Antibody variants against a DUF3859 domain-containing protein

A tryptophan on a short helix, next to an aspartate and a histidine, was the landmark of this site, which otherwise consisted of strands and proline-bearing loops. The target was a DUF3859 domain-containing protein from Hyphomicrobiales, and the binder was an antibody Fv. Every structure and binding effect described here was computed, not measured.

The target sequence was: MRVRRIARTGAALALITMAGPAVAGPRAEIVDFGVVAGRLVDSPPDAGQRALEPVRAMQKLRYIERSDRIEARLCRNFGITVKLLPTPPFRMPDRVEVRVLHPELTRPDGRQSAETRFPSYVIDGLSHIGFTFEHDWEMAPGAWTMIVSLRGDEIARKDFTVTLAPPGAPNSDCGVG

The starting binder was: VH: QVQLQESGPGLVKPSETLSLTCTVSGFSSTNDLDHWVRQAPGKGLEWLGVISAVGSAAYNTPFTSRLTISVDTSKNQFSLKLSSVTAADTAVYYCARSKNTPFHHWGQGTLVTVSS VL: EIVLTQSPDFQSVTPKEKVTITCRASQSKDGPFHWYQQKPDQSPKLLIKHASKLVSGIPSRFSGSGSGTDFTLTINSLEAEDAATYYCQQALISYSTFGQGTKLEIK

Predicted complex (target, then binder):
Amino acid sequence: MRVRRIARTGAALALITMAGPAVAGPRAEIVDFGVVAGRLVDSPPDAGQRALEPVRAMQKLRYIERSDRIEARLCRNFGITVKLLPTPPFRMPDRVEVRVLHPELTRPDGRQSAETRFPSYVIDGLSHIGFTFEHDWEMAPGAWTMIVSLRGDEIARKDFTVTLAPPGAPNSDCGVG
Amino acid sequence: QVQLQESGPGLVKPSETLSLTCTVSGFSSTNDLDHWVRQAPGKGLEWLGVISAVGSAAYNTPFTSRLTISVDTSKNQFSLKLSSVTAADTAVYYCARSKNTPFHHWGQGTLVTVSS
Amino acid sequence: EIVLTQSPDFQSVTPKEKVTITCRASQSKDGPFHWYQQKPDQSPKLLIKHASKLVSGIPSRFSGSGSGTDFTLTINSLEAEDAATYYCQQALISYSTFGQGTKLEIK
Repeated sequence: MRVRRIARTGAALALITMAGPAVAGPRAEIVDFGVVAGRLVDSPPDAGQRALEPVRAMQKLRYIERSDRIEARLCRNFGITVKLLPTPPFRMPDRVEVRVLHPELTRPDGRQSAETRFPSYVIDGLSHIGFTFEHDWEMAPGAWTMIVSLRGDEIARKDFTVTLAPPGAPNSDCGVG
Repeated sequence: QVQLQESGPGLVKPSETLSLTCTVSGFSSTNDLDHWVRQAPGKGLEWLGVISAVGSAAYNTPFTSRLTISVDTSKNQFSLKLSSVTAADTAVYYCARSKNTPFHHWGQGTLVTVSS
Repeated sequence: EIVLTQSPDFQSVTPKEKVTITCRASQSKDGPFHWYQQKPDQSPKLLIKHASKLVSGIPSRFSGSGSGTDFTLTINSLEAEDAATYYCQQALISYSTFGQGTKLEIK
């Protein structure tokens, strides 16, 4: 018989760090966040979208500033990249549900929302969740939270602080960049 | 009921700094933004700048070099400092609070005269 | 820079008349338009938000319309207490501008 296992005092650190919660469905890890550069492209309409404007996707994205403090500028994108982790019984989903909680945004026509919802594709176990300021009325300073869910269960969350832009920034087409 | 009240000196000497405080009382929400607007005698409204509850500010272009707006959320106050004043800065100064862009609440205004 | 030009600058009007004030933006932006009334020696008061939405407590004789670069404030039956200066505003989150104002006086 080998020597008896060390009391849990030595494993307490590993137990705290290795003890995962019991959750329904896969878990996710945030592997990058902040200001993102890329090319905006139109997304197909989706019944799961609840947004004041048509939702657009980003191609060829890269993170250019790792920060949770985002200065709002026209055509700036910020967000997170999540990696879905295996969880028994594991099935890799092809998409996740996103909620972006933000200050109440008001369109020029008066329609309002404090939340933007859309699906995000999962490709090779990764999903990018972002928001692009395409209009001034979207550039509301304050707390912005990106929440990723699968079948109603929250699997990732990131808080950002959005700040007002400095004066004098020129208008630009988000597609011209 | 949201109420705003301006306070500060009514007379400022040329080349000195104009300093005003706005005290906000009553109901508030995290979506509110706070503004300074002025009105020279016989003239129209001129927007000066805005500040958020997190302390970020934006200024009208002519004022970017002279104007500072700050907030003290613990006192429900925000302030204006306008440096290097001249007689052209004589005006009634209003603080205002916007809710999703319209300025729903205005202070009563305070006249500031720039004179020797 | 956006300039808002109101028309007319001044109008002397008879009670019960319909009054129309226009506001034209020098270029189109995504910011909404609002209208304010300022009586002598008083602070401005919001009348119309988002071009056409009447603010609670404002008499129904006031209405607003418009889109793009052209906006209109209408007083359908002028009353004596409507003598004031009226301002249009284009309000972005981080920037705002006002028209030069339209002064209405009672004949």

Numbering ran sequentially along each chain, and only binder residues carry the label heavy or light. At the start, light Asp30 hydrogen-bonded to target His135, light Leu92 lay against Asp136, and light Ile93 covered Asp136, Trp137 and Met139. The heavy loops met target Pro103, Glu104, Thr106, Pro141, Thr163 and Leu164. Each candidate was made from the best design so far, the incumbent, and compared with it.

Carrying heavy p.Asn31Leu/p.Leu33Phe/p.Ser56Thr, the first candidate was predicted to bind far more weakly than the start. Heavy Asn31 and Ser56 had hydrogen-bonded to the target backbone at Glu104 and Leu164, respectively, while heavy Leu33 had rested on Pro141. Leucine cannot supply asparagine's side-chain hydrogen bond, and phenylalanine needs extra room, but the candidate could not be placed reliably on the target, so the cause stayed open.

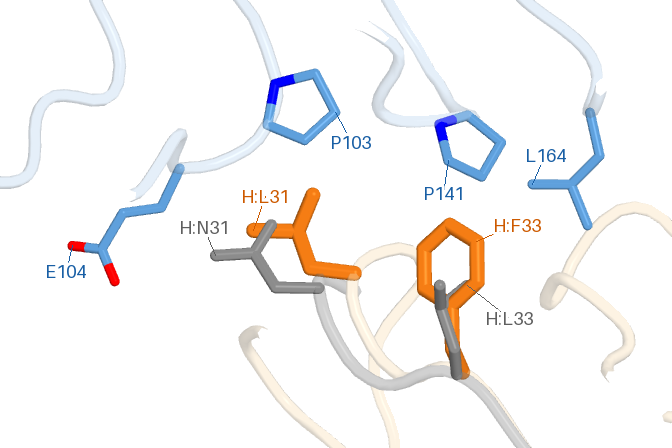
Heavy p.Asn31Leu/p.Leu33Phe is laid onto the earlier pose near target Pro103, Glu104 and Pro141, with old side chains gray, new ones orange and target residues blue. In every panel, a dashed line is a polar contact in that particular model; the description keeps to bonds found in a majority of the models.

When introduced into CDR-H3, heavy p.Asn100Arg impaired predicted binding. The asparagine had sat against target Thr106, whereas the arginine only grazed it and the surface around Pro103 and Pro141. Heavy Asn31 also lost its packing on Pro103, and light Ile93 left Met139. The long, charged side chain apparently found no good seat here.

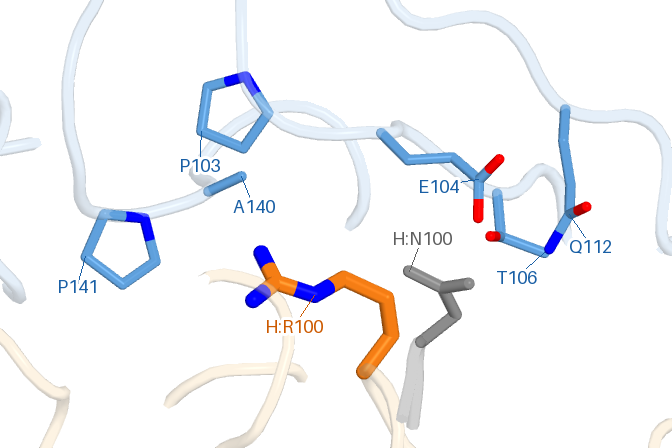
Heavy p.Asn100Arg is shown with target Pro103, Glu104, Thr106 and Pro141.

Once light p.Gly31Ala/p.Pro32Ser was introduced, the modelled interaction strengthened, and this candidate became the incumbent. Neither CDR-L1 position had made steady contact before. Now both brushed target Pro108, and the serine also brushed Arg107. Elsewhere, light Asp30 gained packing on Trp137, light Lys53 on Gly110 and heavy Ser52 on Leu164, though light Ile93 lost its packing on Asp136. Replacing glycine and proline changes the shapes a backbone prefers, so the pair may have worked by reseating the loop.

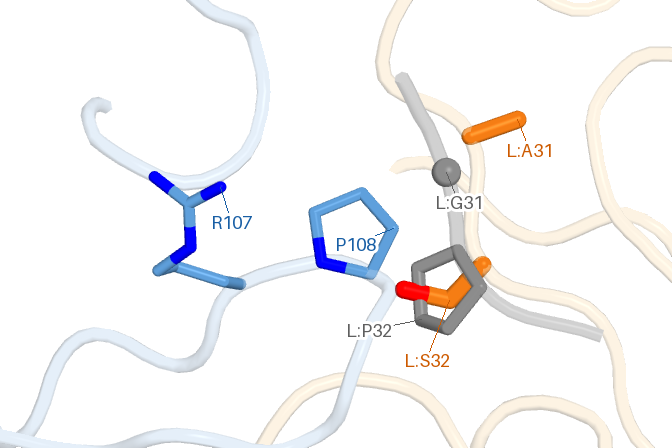
Light p.Gly31Ala/p.Pro32Ser is shown beside target Arg107 and Pro108.

With heavy p.Ser56Arg and light p.Ala31Phe, computed binding came out about equal to the incumbent's. In CDR-H2, the arginine traded serine's hydrogen bond to the target Leu164 backbone for a salt bridge with Glu71, and lay along Thr163 and Leu164. The phenylalanine skimmed Pro108 just as alanine had. An exposed salt bridge often barely repays the cost of shedding water, which might explain the tie. Neither edit was kept.

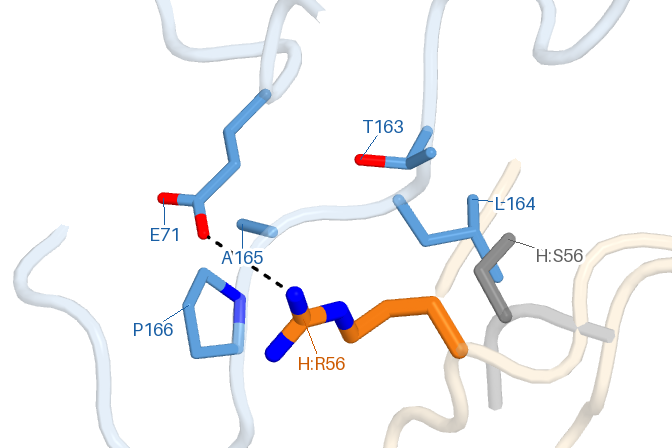
Heavy p.Ser56Arg is shown with target Glu71, Thr163 and Leu164.

Heavy p.Ser52Asp seemed to help predicted binding, and it was carried forward. Like the serine, this CDR-H2 aspartate lay against target Pro141 and Leu164, but it also hydrogen-bonded to the Leu164 backbone, a role that heavy Ser56 gave up. Heavy Val50 settled onto Leu164 and heavy Val54 onto Thr163. A carboxylate is a good acceptor for a backbone amide, and it plausibly anchored the loop where the valines could reach the target.

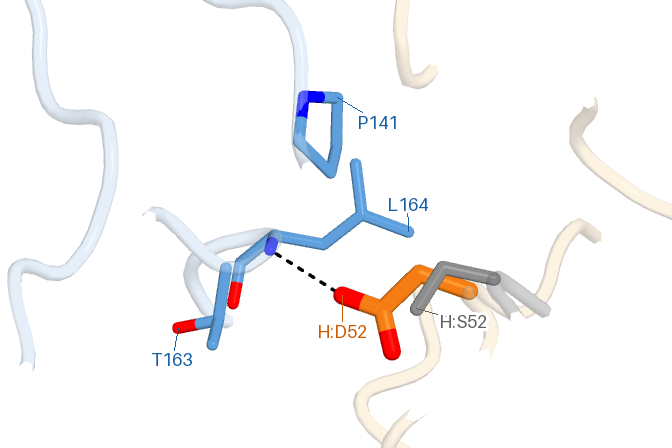
Heavy p.Ser52Asp is shown with target Pro141, Thr163 and Leu164.

Carrying heavy p.Val54Thr, the next candidate matched the incumbent in predicted binding and was set aside. Valine and threonine have nearly the same branched shape, and both leaned on target Thr163. The added hydroxyl appeared to offer nothing.

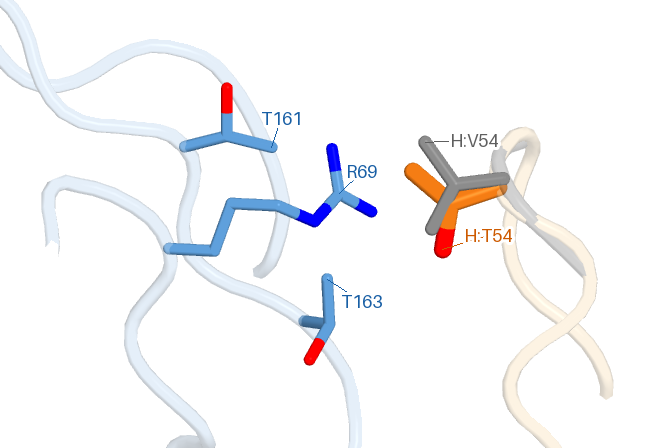
Heavy p.Val54Thr is shown near target Arg69, Thr161 and Thr163.

Introduced together, heavy p.Asn31Tyr/p.Asp52Thr and light p.Asp30Ala severely impaired modelled binding. Light Asp30 had hydrogen-bonded to target His135 and the Asp136 backbone, and alanine kept only a faint touch on Pro108 and Trp137. Heavy Thr52 preserved the packing but lost the bond to Leu164, which returned to heavy Ser56. Heavy Tyr31 met Gly142 and Ala143 instead of Pro103. Losing the aspartates' hydrogen bonds was a likely cost, although no single edit could be blamed.

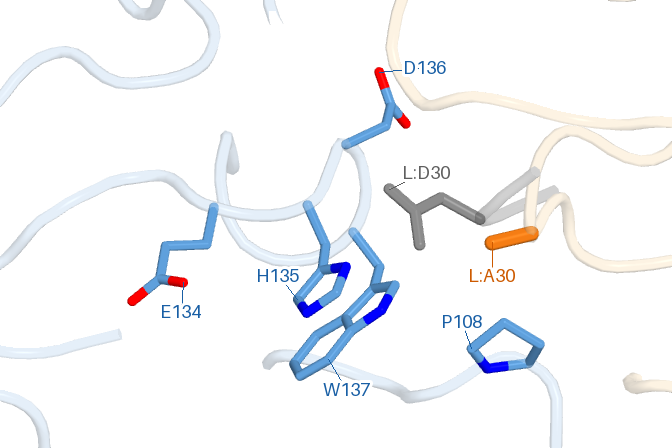
Light p.Asp30Ala is shown with target His135, Asp136 and Trp137.

Once heavy p.Asn31Ser/p.His104Asp and light p.His50Tyr were in place, the predicted interaction strengthened, giving a new incumbent. In CDR-L2, the tyrosine kept histidine's contacts with target Thr106 and Gly110 and added Pro108. Heavy Ser31 stayed on Pro103, heavy 104 had no steady contact before or after, and heavy Leu33 gained Leu164. Aromatic rings pair well with proline, which made the tyrosine an attractive explanation, but this candidate did not isolate it.

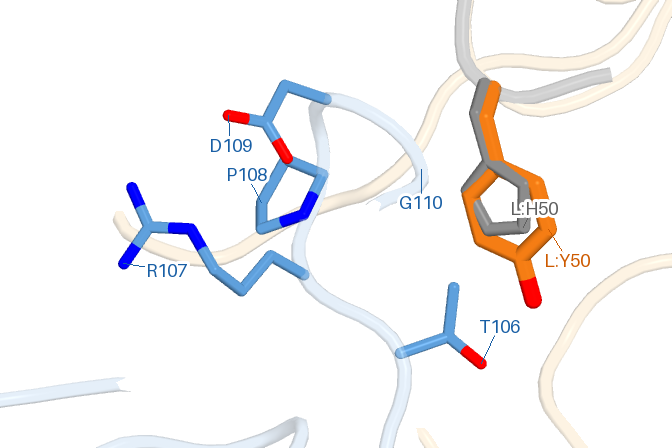
Light p.His50Tyr is shown with target Thr106, Pro108 and Gly110.

With light p.Ser32Glu/p.Tyr50Arg, computed binding came out weaker than the incumbent's. The arginine held on to target Thr106 but let go of Pro108 and Gly110. The glutamate grazed Thr106 and Trp137, where serine had grazed Arg107 and Pro108, and light Asp30 lost its packing on Trp137. Long, charged side chains seemed a poor exchange for a ring and a small neighbor along this target loop.

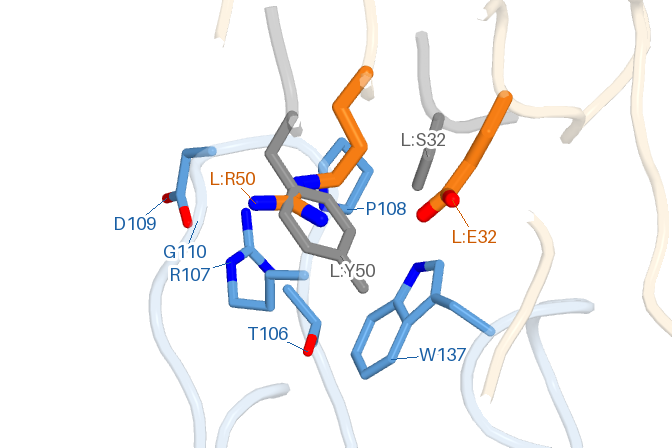
Light p.Ser32Glu/p.Tyr50Arg is shown with target Thr106 through Gly110 and Trp137.

Light p.Lys29Tyr seemed not to matter for predicted binding, and the lysine stayed. It had rested against target Asn171, which the tyrosine scarcely reached, and light Asp30 again slipped off Trp137. This suggested that neither packing contact was decisive.

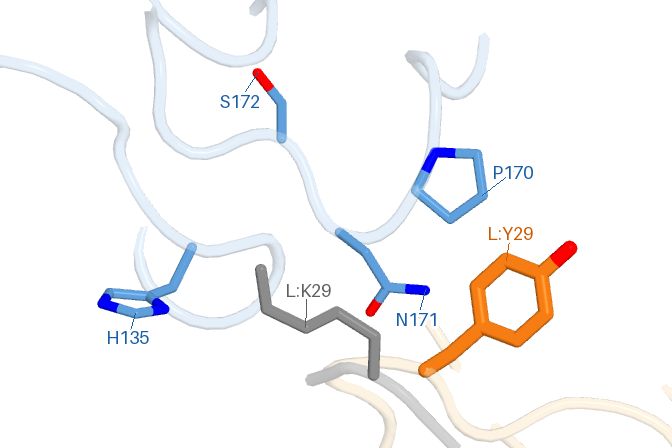
Light p.Lys29Tyr is shown near target His135, Pro170 and Asn171.

Carrying heavy p.Ser31Asn, a return to the starting residue, the binder matched the incumbent in modelled strength. Both side chains lay against target Pro103, and serine was retained. The earlier gain therefore probably owed more to light Tyr50, heavy Asp104 or both than to heavy Ser31.

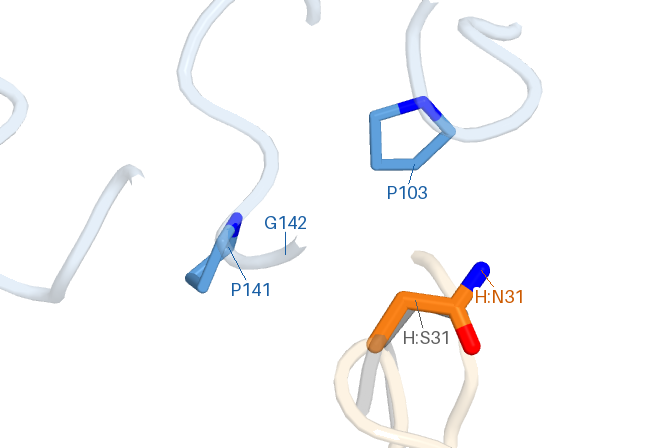
Heavy p.Ser31Asn is shown with target Pro103, Pro141 and Gly142.

When introduced into CDR-H1, heavy p.Leu33Trp impaired predicted binding. Leucine had bridged target Pro141 and Leu164, whereas tryptophan covered Ala140 and Pro141 and missed Leu164. Heavy Ser31 came off Pro103, and light Ile93 shifted its packing from Asp136 to Trp137 and Ala140. The indole was probably too bulky for a spot that leucine filled without disturbing its surroundings.

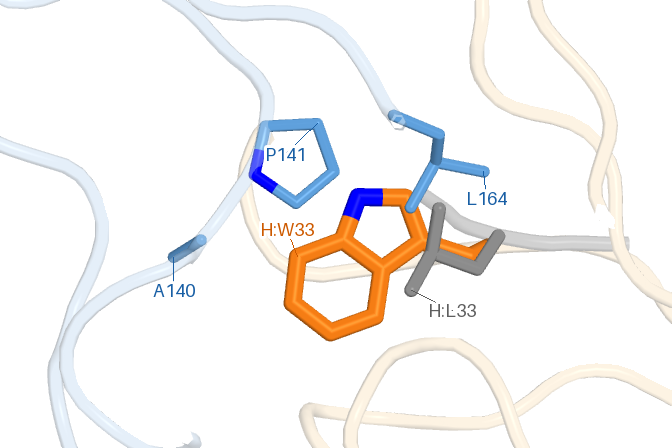
Heavy p.Leu33Trp is shown with target Ala140, Pro141 and Leu164.

Once heavy p.Thr30Ser and light p.Ser32Pro/p.Tyr50His were introduced, the computed interaction weakened. Heavy 30 kept the same glancing contact with target Pro141 through Ala143. The light edits restored starting residues, and both withdrew from Pro108: the proline made no steady contact, and the histidine reached only Thr106 and Gly110. That fitted the idea that covering Pro108 mattered, without separating the edits.

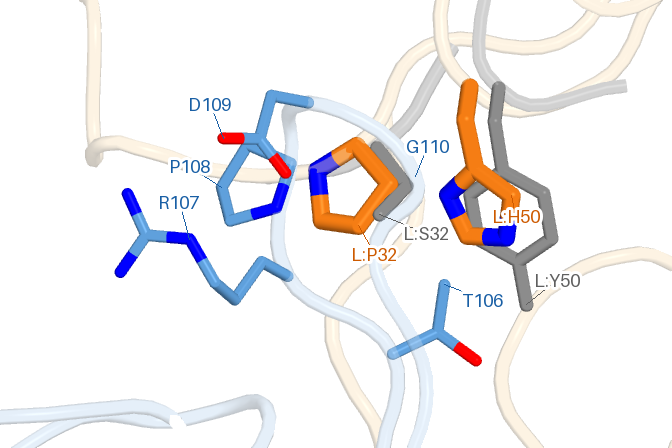
Light p.Ser32Pro/p.Tyr50His is shown with target Thr106 through Gly110.

With heavy p.Thr30Leu/p.Val50Tyr, predicted binding came out weaker than the incumbent's. Heavy Leu30 remained at the fringe, and heavy Tyr50 met target Leu164 as valine had. Despite some new contacts elsewhere, heavy Leu33 and Asp52 both lost Pro141, and heavy Ser31 lost Pro103. The added bulk may have pushed the heavy loops out of position.

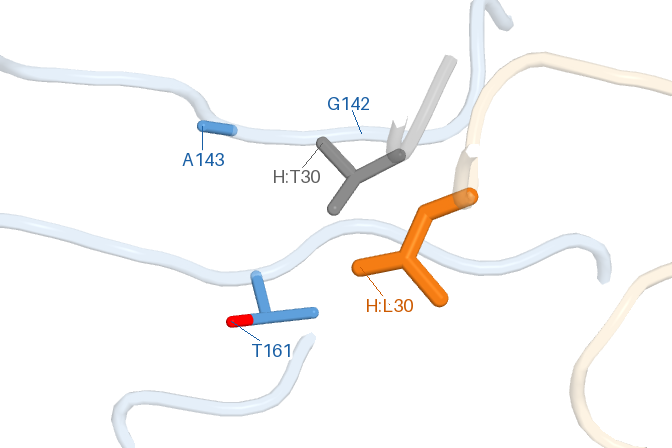
Heavy p.Thr30Leu is shown near target Gly142, Ala143 and Thr161.

Light p.Lys29Leu/p.Tyr50Asn/p.Leu92Val seemed to hurt modelled binding badly. The asparagine only skimmed target Thr106, Gly110 and Gln112, and no longer reached Pro108. Light Leu29 left Asn171 for a slight touch on Asp136, while light Val92, in CDR-L3, kept leucine's contact with Asp136. Light Asp30 also lost its packing on His135 and Trp137. The light chain appeared to loosen at both loop and helix, which could account for the size of the drop.

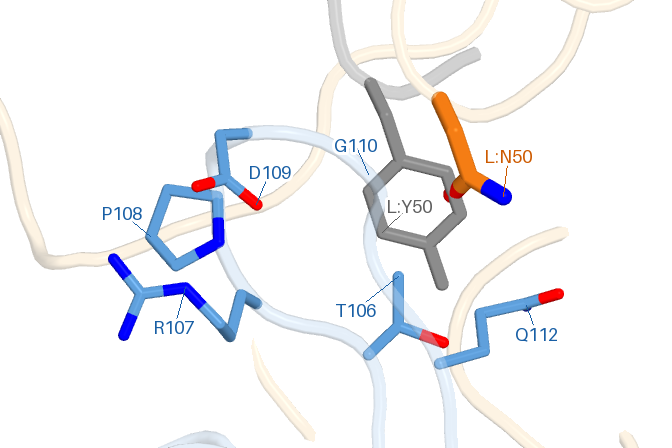
Light p.Tyr50Asn is shown with target Thr106, Pro108, Gly110 and Gln112.

Carrying heavy p.Thr30Phe/p.Asp52Tyr, the binder formed a far weaker predicted interaction than the incumbent. The phenylalanine settled on target Gly142. The tyrosine still touched Leu164 but gave up both the backbone hydrogen bond and Pro141, and heavy Ser31, Leu33 and Val50 all lost packing. A large ring at heavy 52 plausibly removed an anchor and crowded its neighbors, though the phenylalanine may have contributed.

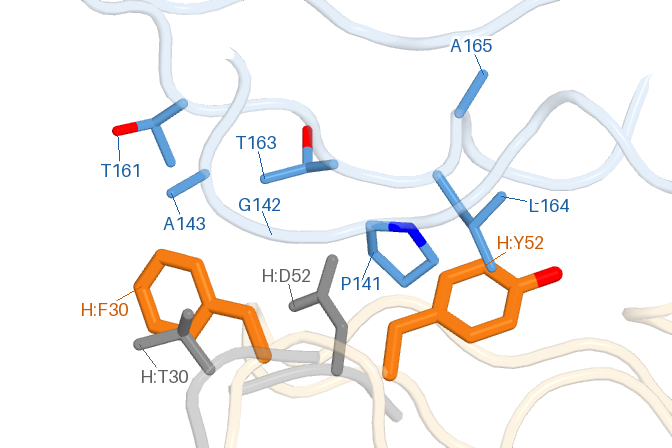
Heavy p.Thr30Phe/p.Asp52Tyr is shown with target Pro141, Gly142 and Leu164.

The best design overall thus carried heavy p.Asn31Ser/p.Ser52Asp/p.His104Asp and light p.Gly31Ala/p.Pro32Ser/p.His50Tyr. It was predicted to bind far better than the start, and its interface was modelled with confidence.

Its sequence was: VH: QVQLQESGPGLVKPSETLSLTCTVSGFSSTSDLDHWVRQAPGKGLEWLGVIDAVGSAAYNTPFTSRLTISVDTSKNQFSLKLSSVTAADTAVYYCARSKNTPFDHWGQGTLVTVSS VL: EIVLTQSPDFQSVTPKEKVTITCRASQSKDASFHWYQQKPDQSPKLLIKYASKLVSGIPSRFSGSGSGTDFTLTINSLEAEDAATYYCQQALISYSTFGQGTKLEIK

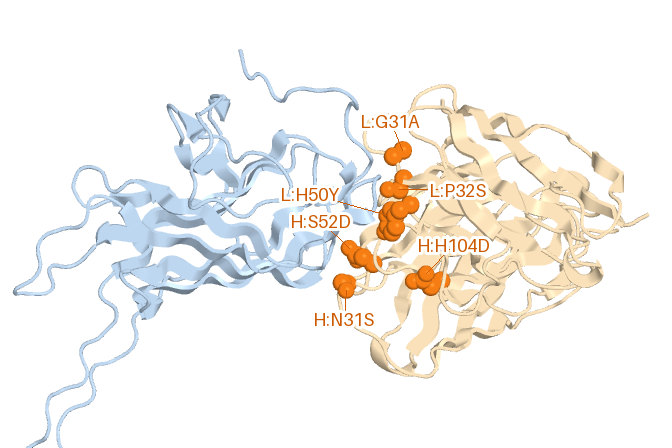
The whole final complex is shown with the target pale blue, the binder pale orange and the side chains that differ from the start as orange spheres.

So what did this target want from a binder? Around target Pro141 and Leu164, the predictions favored an aspartate at heavy 52 to bond to the backbone, the only gain traced to a single edit. They favored modest hydrophobic side chains around it, with leucine at heavy 33 and valine at heavy 50. Valine or threonine served at heavy 54, and serine or asparagine at heavy 31, while heavy 100 did better with asparagine than arginine against target Thr106.

On the light chain, where the evidence came mostly from combined edits, the predictions favored tyrosine at light 50 across target Thr106, Pro108 and Gly110, with alanine and serine at light 31 and 32. They also favored keeping light Asp30 bonded to His135 and the Asp136 backbone, with light Leu92 and Ile93 against the helix. The changes to avoid were those seen in the weaker predictions: large aromatics at heavy 33, 50 or 52, replacement of light Tyr50, and loss of either hydrogen-bonding aspartate.